# Designing a minibinder against NifW

The target is NifW, the nitrogenase-stabilizing and protective protein from Amycolatopsis, or possibly one domain of it. All structures and binding effects here are computed, so however plausible they seem, none has been measured.

Target sequence: MAAALKTTSASSPSSPPRAAAVVRAFTTTPSGGYQHPVLAAASALATANRTRAQVHRVLGDPDADAHAITAAIRAQQRGDAACAALIDRIDRWGAVELPQRRTGVLHTESLGQLIERLVIVWMRGQLLAEDRHEPADPQVRLAARQLGELARAYDDLVTDLLLGRRQLPVFQTSAGPDGMA

Starting binder, 94 residues: EEEEEEEEEKEEEKEEEKAELIEELREALQELEEFIVALRAMAGGGSGGDSDDDDDDDDDDEDYDEEMERYIKFMLLVMEELMEEIRERLERLR

This is the structural model for those sequences.
Amino acid sequence: MAAALKTTSASSPSSPPRAAAVVRAFTTTPSGGYQHPVLAAASALATANRTRAQVHRVLGDPDADAHAITAAIRAQQRGDAACAALIDRIDRWGAVELPQRRTGVLHTESLGQLIERLVIVWMRGQLLAEDRHEPADPQVRLAARQLGELARAYDDLVTDLLLGRRQLPVFQTSAGPDGMA
Amino acid sequence: EEEEEEEEEKEEEKEEEKAELIEELREALQELEEFIVALRAMAGGGSGGDSDDDDDDDDDDEDYDEEMERYIKFMLLVMEELMEEIRERLERLR
Repeated sequence: MAAALKTTSASSPSSPPRAAAVVRAFTTTPSGGYQHPVLAAASALATANRTRAQVHRVLGDPDADAHAITAAIRAQQRGDAACAALIDRIDRWGAVELPQRRTGVLHTESLGQLIERLVIVWMRGQLLAEDRHEPADPQVRLAARQLGELARAYDDLVTDLLLGRRQLPVFQTSAGPDGMA
Repeated sequence: EEEEEEEEEKEEEKEEEKAELIEELREALQELEEFIVALRAMAGGGSGGDSDDDDDDDDDDEDYDEEMERYIKFMLLVMEELMEEIRERLERLR
């Protein structure tokens, strides 16, 4: 009954996976073979964000009692920390494996932040599709287009990174030396 | 003389990078096509199943998880958008 789709490993281990492979990773269980580290983190990010959505439902339930709300707040904090750690793992991978040429145009977000945005937009679209019965629902179609546009931008960035036309900012961490996040 | 050699080397590097990118995009397109076929098979479309030769027109009444079906349709929409982007990119690199 669980219709888990098999996925193949992404491209070479030293290049970022393309958006299509990243989005496929949101919904698939690793097949047990080698998996690109960015894809593994993206899959974990998708799982963490599904949990955050469930936590959000509890926090929005007007009948939830104080214990349920307190537990949900703590689950939210744990989920936020888990997502930050996964973003950091992606960014550490990028710091090691991506070209370090400083001649390209500086991009505004880190690779991990962009992948989390893909997860969030995908999850919104999936929740809308689960909530609506009609495949032609305009909101579901819009969500798919929004994800496609973001995926196109991500692929353009990957192309530019590999060609040296762009570079990523220095690590964004929620807890730098001065950070108290 | 030296300028001409440097320009030739830069042009060769550019052509190699472009060829590598084109190859990566073609591989991504092929992977997407395979994934779309798998998604359509899971959705129970007429060509569904891995049946040997009795993929008959019987009853698409297999017990689809209704949530799974809507999920697959959303993923198909997304994958079609991604394929179109890759095709457009390949045309520009052509």

The binder lays two helices against a largely helical surface. From the first, Leu32 and Phe35 rest on the target's Ala20 and Arg24, while Glu24 and Glu31 pair with target arginines. From the second, Tyr71, Phe74, Met75, Val78, Met79 and Leu82 cover a patch that includes the target's Val23, Trp122, Ala144 and Leu147.

Each design mutates the baseline, meaning the best binder so far, and is compared with it.

## Leu21 to Phe and Leu32 to Lys

Leu21 grazes the target's Thr159, and Leu32 sits on its Ala20. True or false: making them Phe and Lys would cost predicted binding?

True, and heavily, so the baseline stays. No reliable pose emerges. A charged lysine probably suits a small nonpolar partner poorly, though the bulkier Phe21 may share the blame.

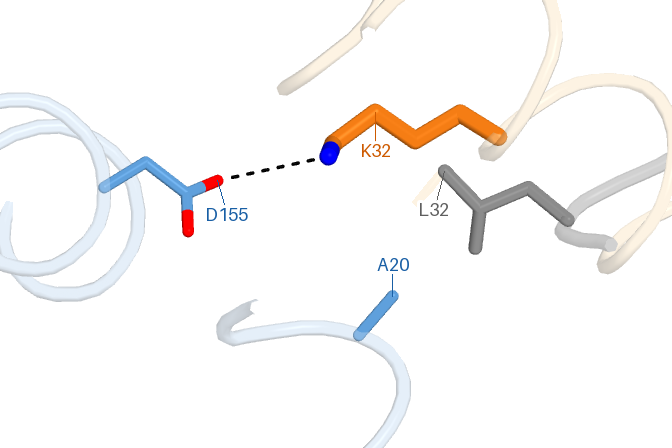
Leu32 to Lys near the target's Ala20 and Asp155, with the old side chain gray, the new one orange and target residues blue. Only one of the repeated predictions is pictured each time, with dashes for its possible hydrogen bonds; only those that persist from model to model count as bonds in the text.

## Glu31 to Leu and Phe74 to Met

Glu31 forms a salt bridge with the target's Arg24, and Phe74 nestles among its Trp122, Gly125, Gln126, Ala129, Ala143 and Ala144. If Leu31 and Met74 were adopted, would they be worth keeping?

No, predicted binding declines. The binder's placement becomes uncertain. Small glycine and alanine residues leave room for a flat ring, which flexible methionine may fill less well. The salt bridge is also forfeited.

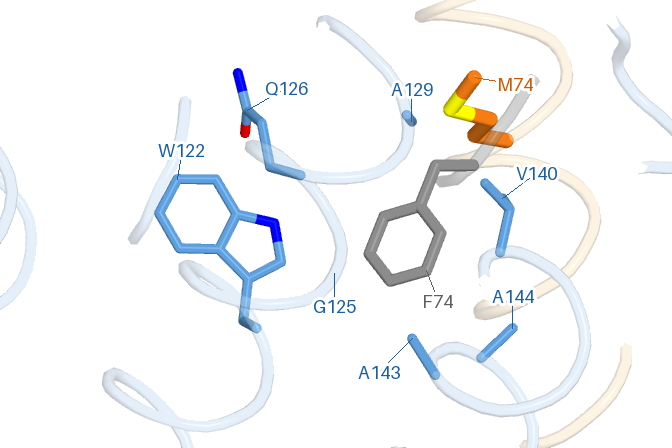
Phe74 to Met, laid onto the baseline's pose, near the target's Trp122, Gly125 and Ala144.

## Phe35 to Met and Glu81 to Gln

Phe35 lies against the target's Arg24, and Glu81 against its Arg145. Do Met35 and Gln81 improve binding, or are they a liability?

They are a large predicted liability and are dropped. With no trustworthy pose, the cause is conjecture, but both an aromatic face and a negative charge make good neighbors for arginine, and both are gone.

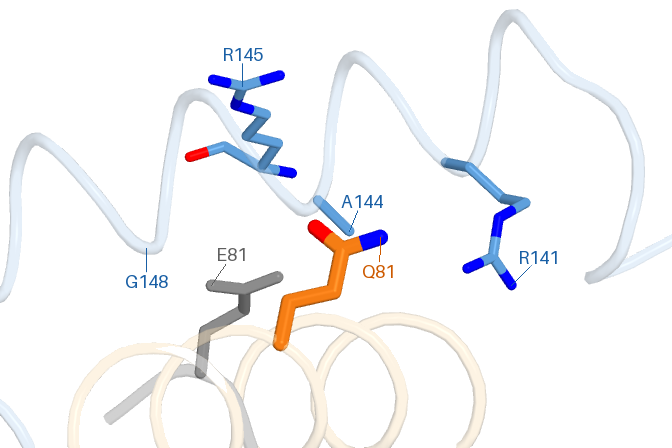
Glu81 to Gln near the target's Arg141, Ala144 and Arg145.

## Glu31 to Gly and Arg89 to Trp

Glu31 pairs with the target's Arg24, while Arg89 has no steady partner. True or false: Gly31 with Trp89 would weaken modelled binding?

False; it stays about level, and the baseline stands. Gly31 hardly reaches Arg24, and Trp89 settles on the target's Asp155. Either the salt bridge matters little or the new packing offsets its loss.

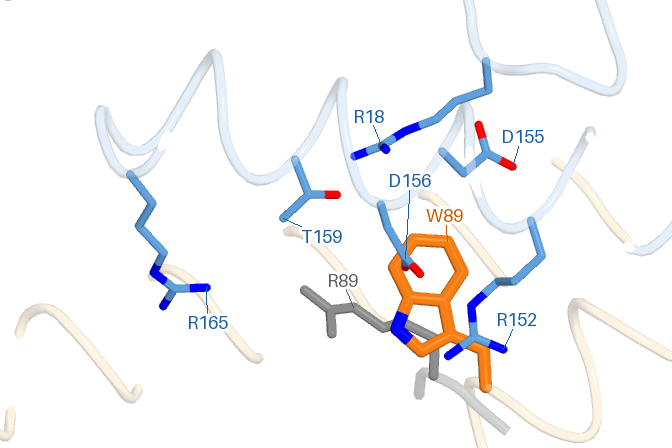
Arg89 to Trp near the target's Arg152, Asp155 and Asp156.

## Phe35 to Glu and Val78 to Lys

Phe35 covers the target's Arg24, and Val78 meets its Ala144 and Leu147. Would Glu35 and Lys78 be worth adopting?

No, predicted binding falls sharply. The complex has no dependable pose. Lysine would bury a charge in a greasy patch, and any attraction between Glu35 and Arg24 seems insufficient to rescue the pair.

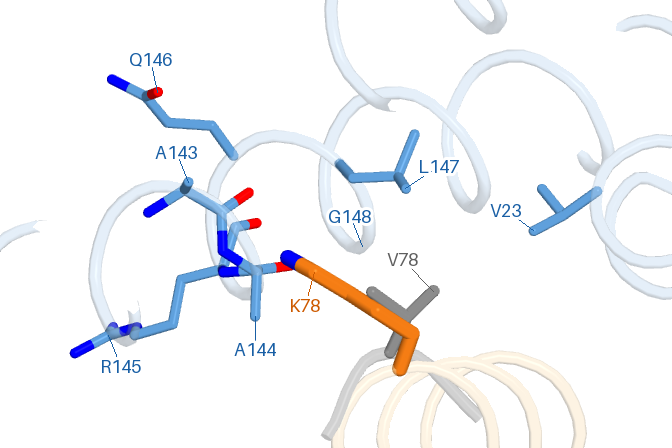
Val78 to Lys, laid onto the baseline's pose, near the target's Val23, Ala144 and Leu147.

## Glu31 to Lys and Phe74 to Leu

Glu31 bridges to the target's Arg24, and Phe74 occupies the hollow beside its Trp122. Do Lys31 and Leu74 help or hinder?

They hinder predicted binding and are set aside. No convincing pose forms. Lys31 may repel Arg24, and leucine, though hydrophobic, may be a poor substitute for the ring.

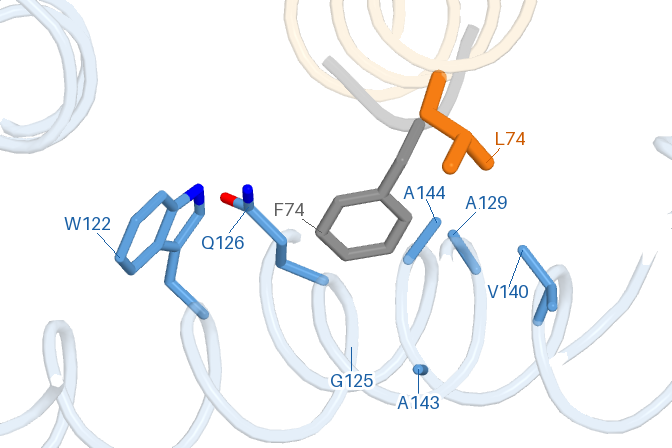
Phe74 to Leu, laid onto the baseline's pose, near the target's Trp122, Gly125 and Ala144.

## Glu81 to Val and Glu85 to Arg

These glutamates lean on the target's Arg145 and Arg152, respectively. True or false: Val81 and Arg85 would cost the binder some of its hold?

True; the predicted loss is large, and the baseline remains. The pose is unresolved. Removing two acids and adding a base beside target arginines plausibly turns attraction into repulsion.

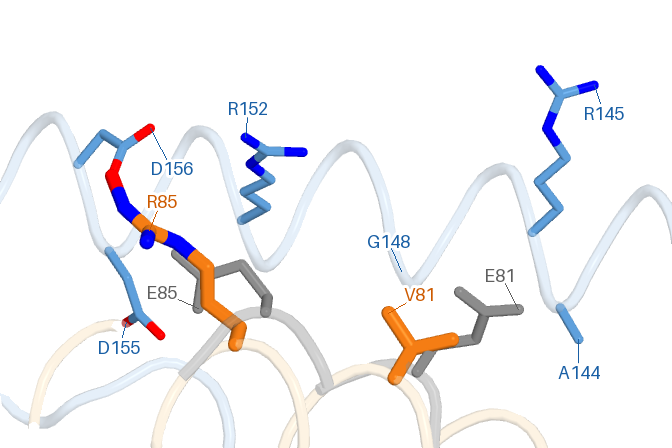
Glu81 to Val and Glu85 to Arg near the target's Arg145 and Arg152.

## Glu69 to Arg and Met79 to Phe

Glu69 has no lasting target contact, while Met79 touches the target's Val23 and Arg24. If Arg69 and Phe79 were adopted, would they be worth keeping?

Yes, predicted binding improves greatly, and this becomes the baseline. Phe79 keeps both partners and adds the target's Thr27, while the binder's Val78 now reaches the target's Trp122. Arg69 finds no steady partner, so fuller packing by the rigid ring is the likelier explanation, though it is not tested alone.

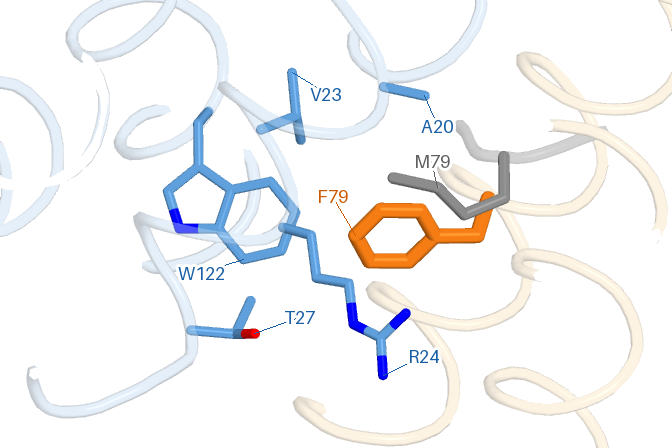
Met79 to Phe near the target's Val23, Arg24, Thr27 and Trp122.

## Glu24 to Ser and Glu88 to Pro

Glu24 and Glu88 form salt bridges with the target's Arg18 and Arg152. Are Ser24 and Pro88 an improvement or a liability?

A predicted liability, so neither is kept. The binder shifts, Ser24 only brushes Arg18, and Pro88 has no steady contact. Losing both bridges probably hurts, and proline may also disturb the helix.

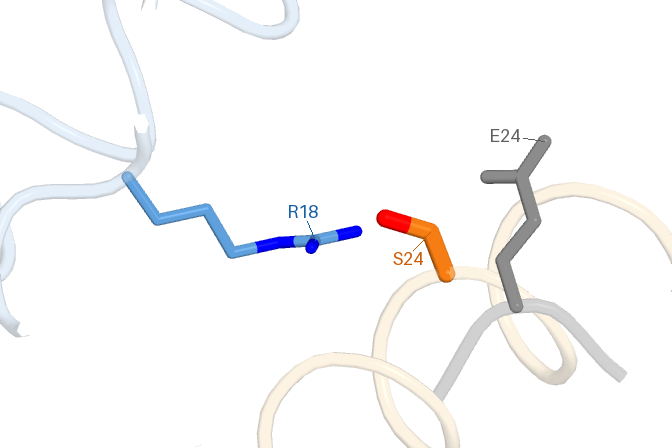
Glu24 to Ser near the target's Arg18, with the old binder laid onto the new pose.

## Phe74 to Tyr and Phe79 to Leu

Phe74 presses on the target's Trp122 and Gly125, and Phe79 on its Val23, Arg24 and Thr27. True or false: Tyr74 with Leu79 would reduce predicted binding?

True, by a wide margin, and both phenylalanines stay. No credible pose results. Tyrosine's hydroxyl may not fit the hollow, while leucine offers less surface than the ring it replaces.

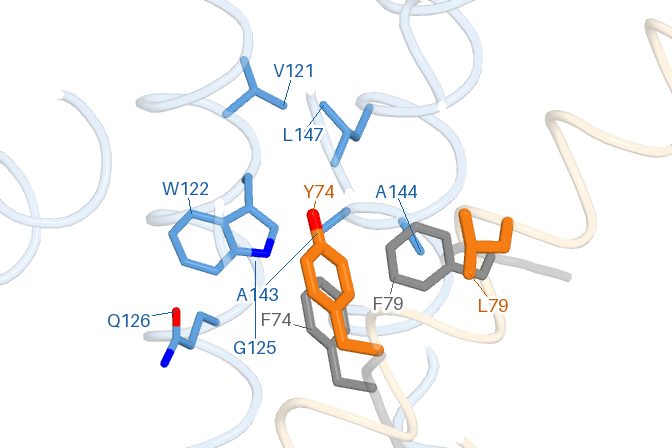
Phe74 to Tyr and Phe79 to Leu near the target's Trp122, Gly125 and Leu147.

## Ala28 to Leu and Phe79 to His

Ala28 has no regular target contact, and Phe79 spans the target's Val23, Arg24 and Thr27. Would Leu28 and His79 be worth keeping?

No, modelled binding drops steeply. The binder's position is left in doubt. Histidine's polar ring probably suits this patch less than a hydrophobic one, although crowding by Leu28 could contribute.

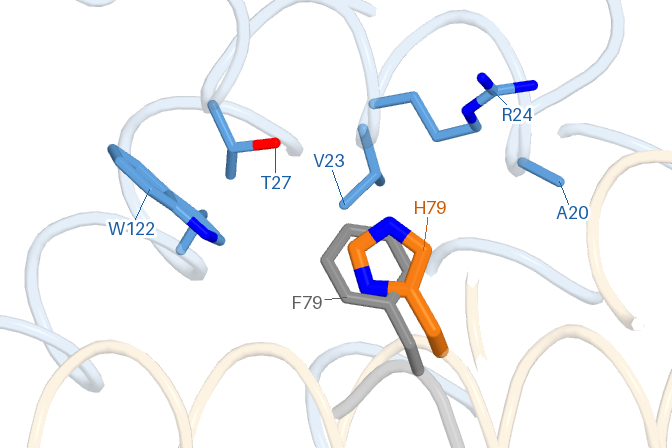
Phe79 to His near the target's Val23, Arg24 and Thr27.

## Glu17 to Tyr and Leu82 to Phe

Glu17 rests on the target's Leu163, and Leu82 on its Ala20 and Val23. Do Tyr17 and Phe82 improve binding or impair it?

They improve predicted binding, and both enter the baseline. Tyr17 stays on Leu163, probably a better match for leucine than an acid is. Phe82 keeps its partners and extends to the target's Ala151, suggesting there was room to fill. Either mutation could drive the gain.

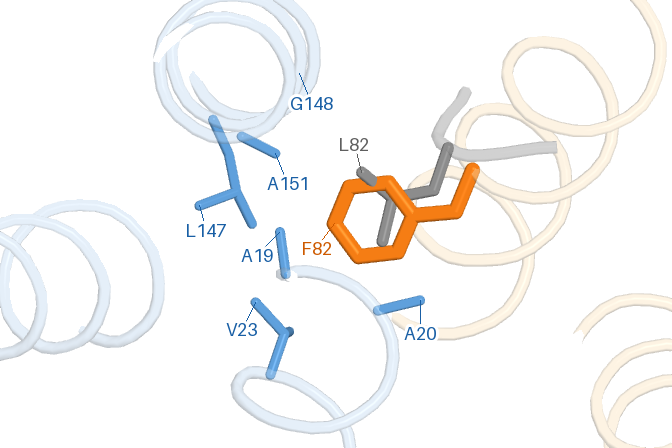
Leu82 to Phe near the target's Ala20, Val23 and Ala151.

## Tyr17 to Leu and Val78 to Phe

Tyr17 touches the target's Leu163, and Val78 its Trp122, Ala144 and Leu147. True or false: Leu17 and Phe78 would sacrifice some binding?

True, in the prediction, so the baseline holds. Leu17 still meets Leu163, but Phe78 lies against the target's Val23, Leu147, Gly148 and Ala151. The pose moves, and the binder's Phe74 and Met75 lose Trp122. The ring may be too bulky here, displacing its neighbors.

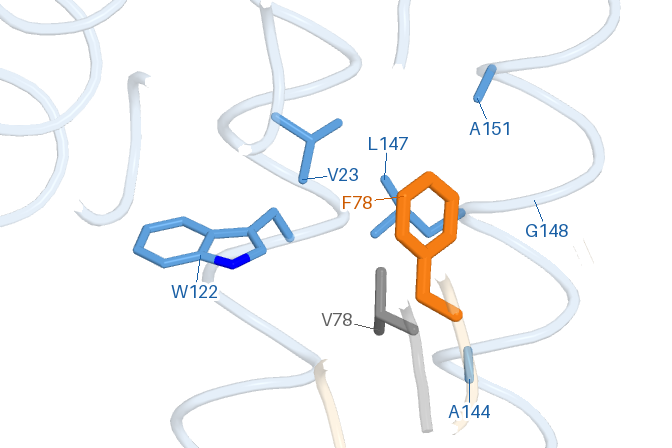
Val78 to Phe near the target's Val23, Trp122, Leu147 and Ala151.

## Lys73 to Tyr and Glu85 to Leu

Lys73 contacts the target's Pro135, and Glu85 its Arg152. If Tyr73 and Leu85 were adopted, would they earn their place?

No, computed binding declines. Both keep their partners and Leu85 adds the target's Ala151, but the binder's Met75 and Phe79 slip off Trp122. Position 85 may prefer a polar group, though the contacts do not settle the cause.

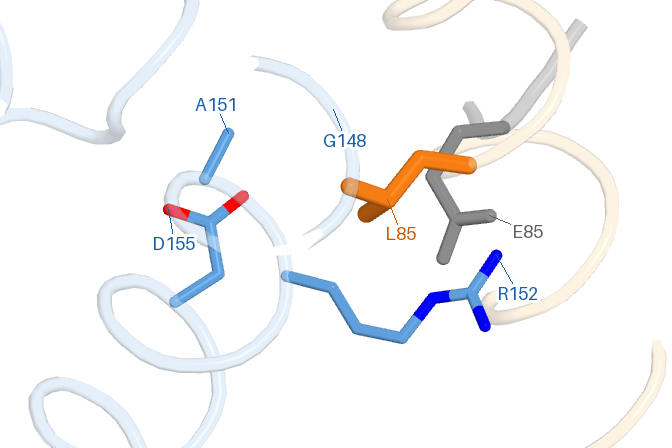
Glu85 to Leu near the target's Gly148, Ala151 and Arg152.

## Glu6 to Gln and Phe35 to Leu

Glu6 makes no steady target contact, and Phe35 lies on the target's Arg24. Are Gln6 and Leu35 a benefit or a liability?

A severe predicted liability, and both are discarded. Gln6 remains unengaged and Leu35 still touches Arg24, but the binder shifts, and its Arg70 loses hydrogen bonds to the backbone of the target's Ala129 and Glu130. Every design replacing Phe35 fares much worse, suggesting that the ring steadies the pose, though each carries a second mutation.

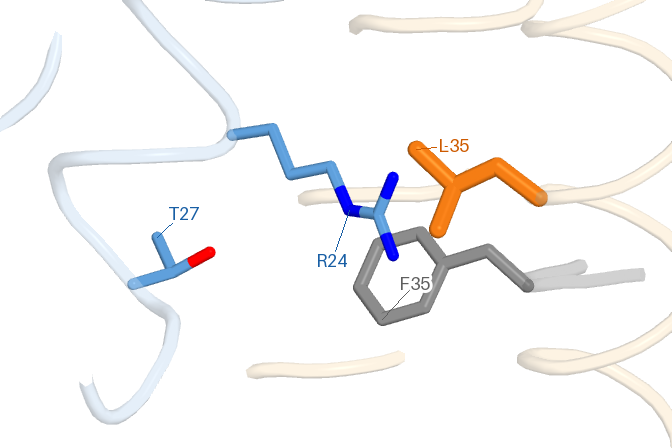
Phe35 to Leu near the target's Arg24 and Thr27.

## Lys14 to Glu and Glu85 to Gln

Lys14 has no consistent partner, and Glu85 lies against the target's Arg152. True or false: Glu14 and Gln85 would cost predicted binding?

False; it improves, and both are carried forward. Gln85 keeps Arg152 and hydrogen-bonds to the backbone of the target's Gly148, as an amide donor can. Glu14 only skims the target's Leu163 and Arg165, while the binder's Glu13 gains a salt bridge with the target's Arg101. The new hydrogen bond and the charge reversal may both help.

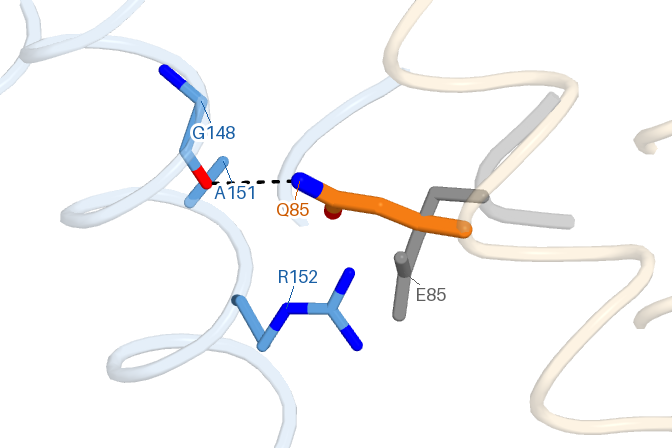
Glu85 to Gln near the target's Gly148, Ala151 and Arg152.

## What NifW wants from a binder

The best design overall is this last one: EEEEEEEEEKEEEEEEYKAELIEELREALQELEEFIVALRAMAGGGSGGDSDDDDDDDDDDEDYDEEMRRYIKFMLLVFEEFMEQIRERLERLR

It carries Glu14, Tyr17, Arg69, Phe79, Phe82 and Gln85. Its modelled interface is confident, and its predicted binding is far better than the starting design's.

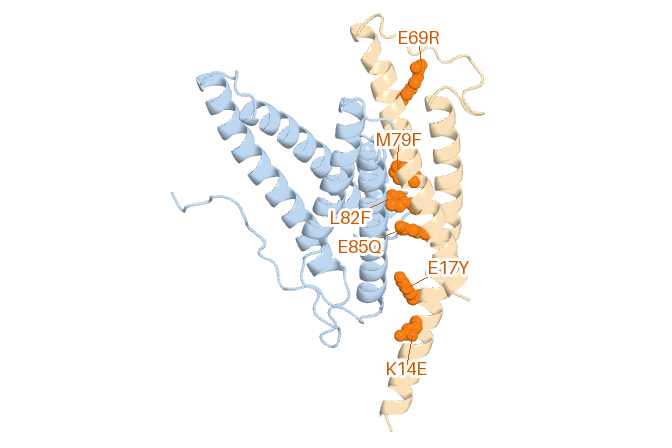
The final complex, with the target pale blue, the binder pale orange and side chains that differ from the start as orange spheres.

Mutations came in pairs, so individual preferences are inferences. The predictions favor a hydrophobic center on the binder: Phe74 against the target's Trp122 and Gly125, Phe79 over its Val23, Arg24 and Thr27, and Phe82 between its Ala20 and Ala151. Among these rings, a compact Val78 is preferred. On the first helix, they favor Phe35 on the target's Arg24, Leu32 on its Ala20 and Tyr17 by its Leu163.

Around the rim, the predictions favor acids at binder positions 13, 24, 81 and 88, toward the target's arginines, and glutamine at 85. They disfavor lysine at hydrophobic contacts, arginine at 85, extra bulk at 78, and replacing the phenylalanines at 35, 74 or 79, even with similar side chains.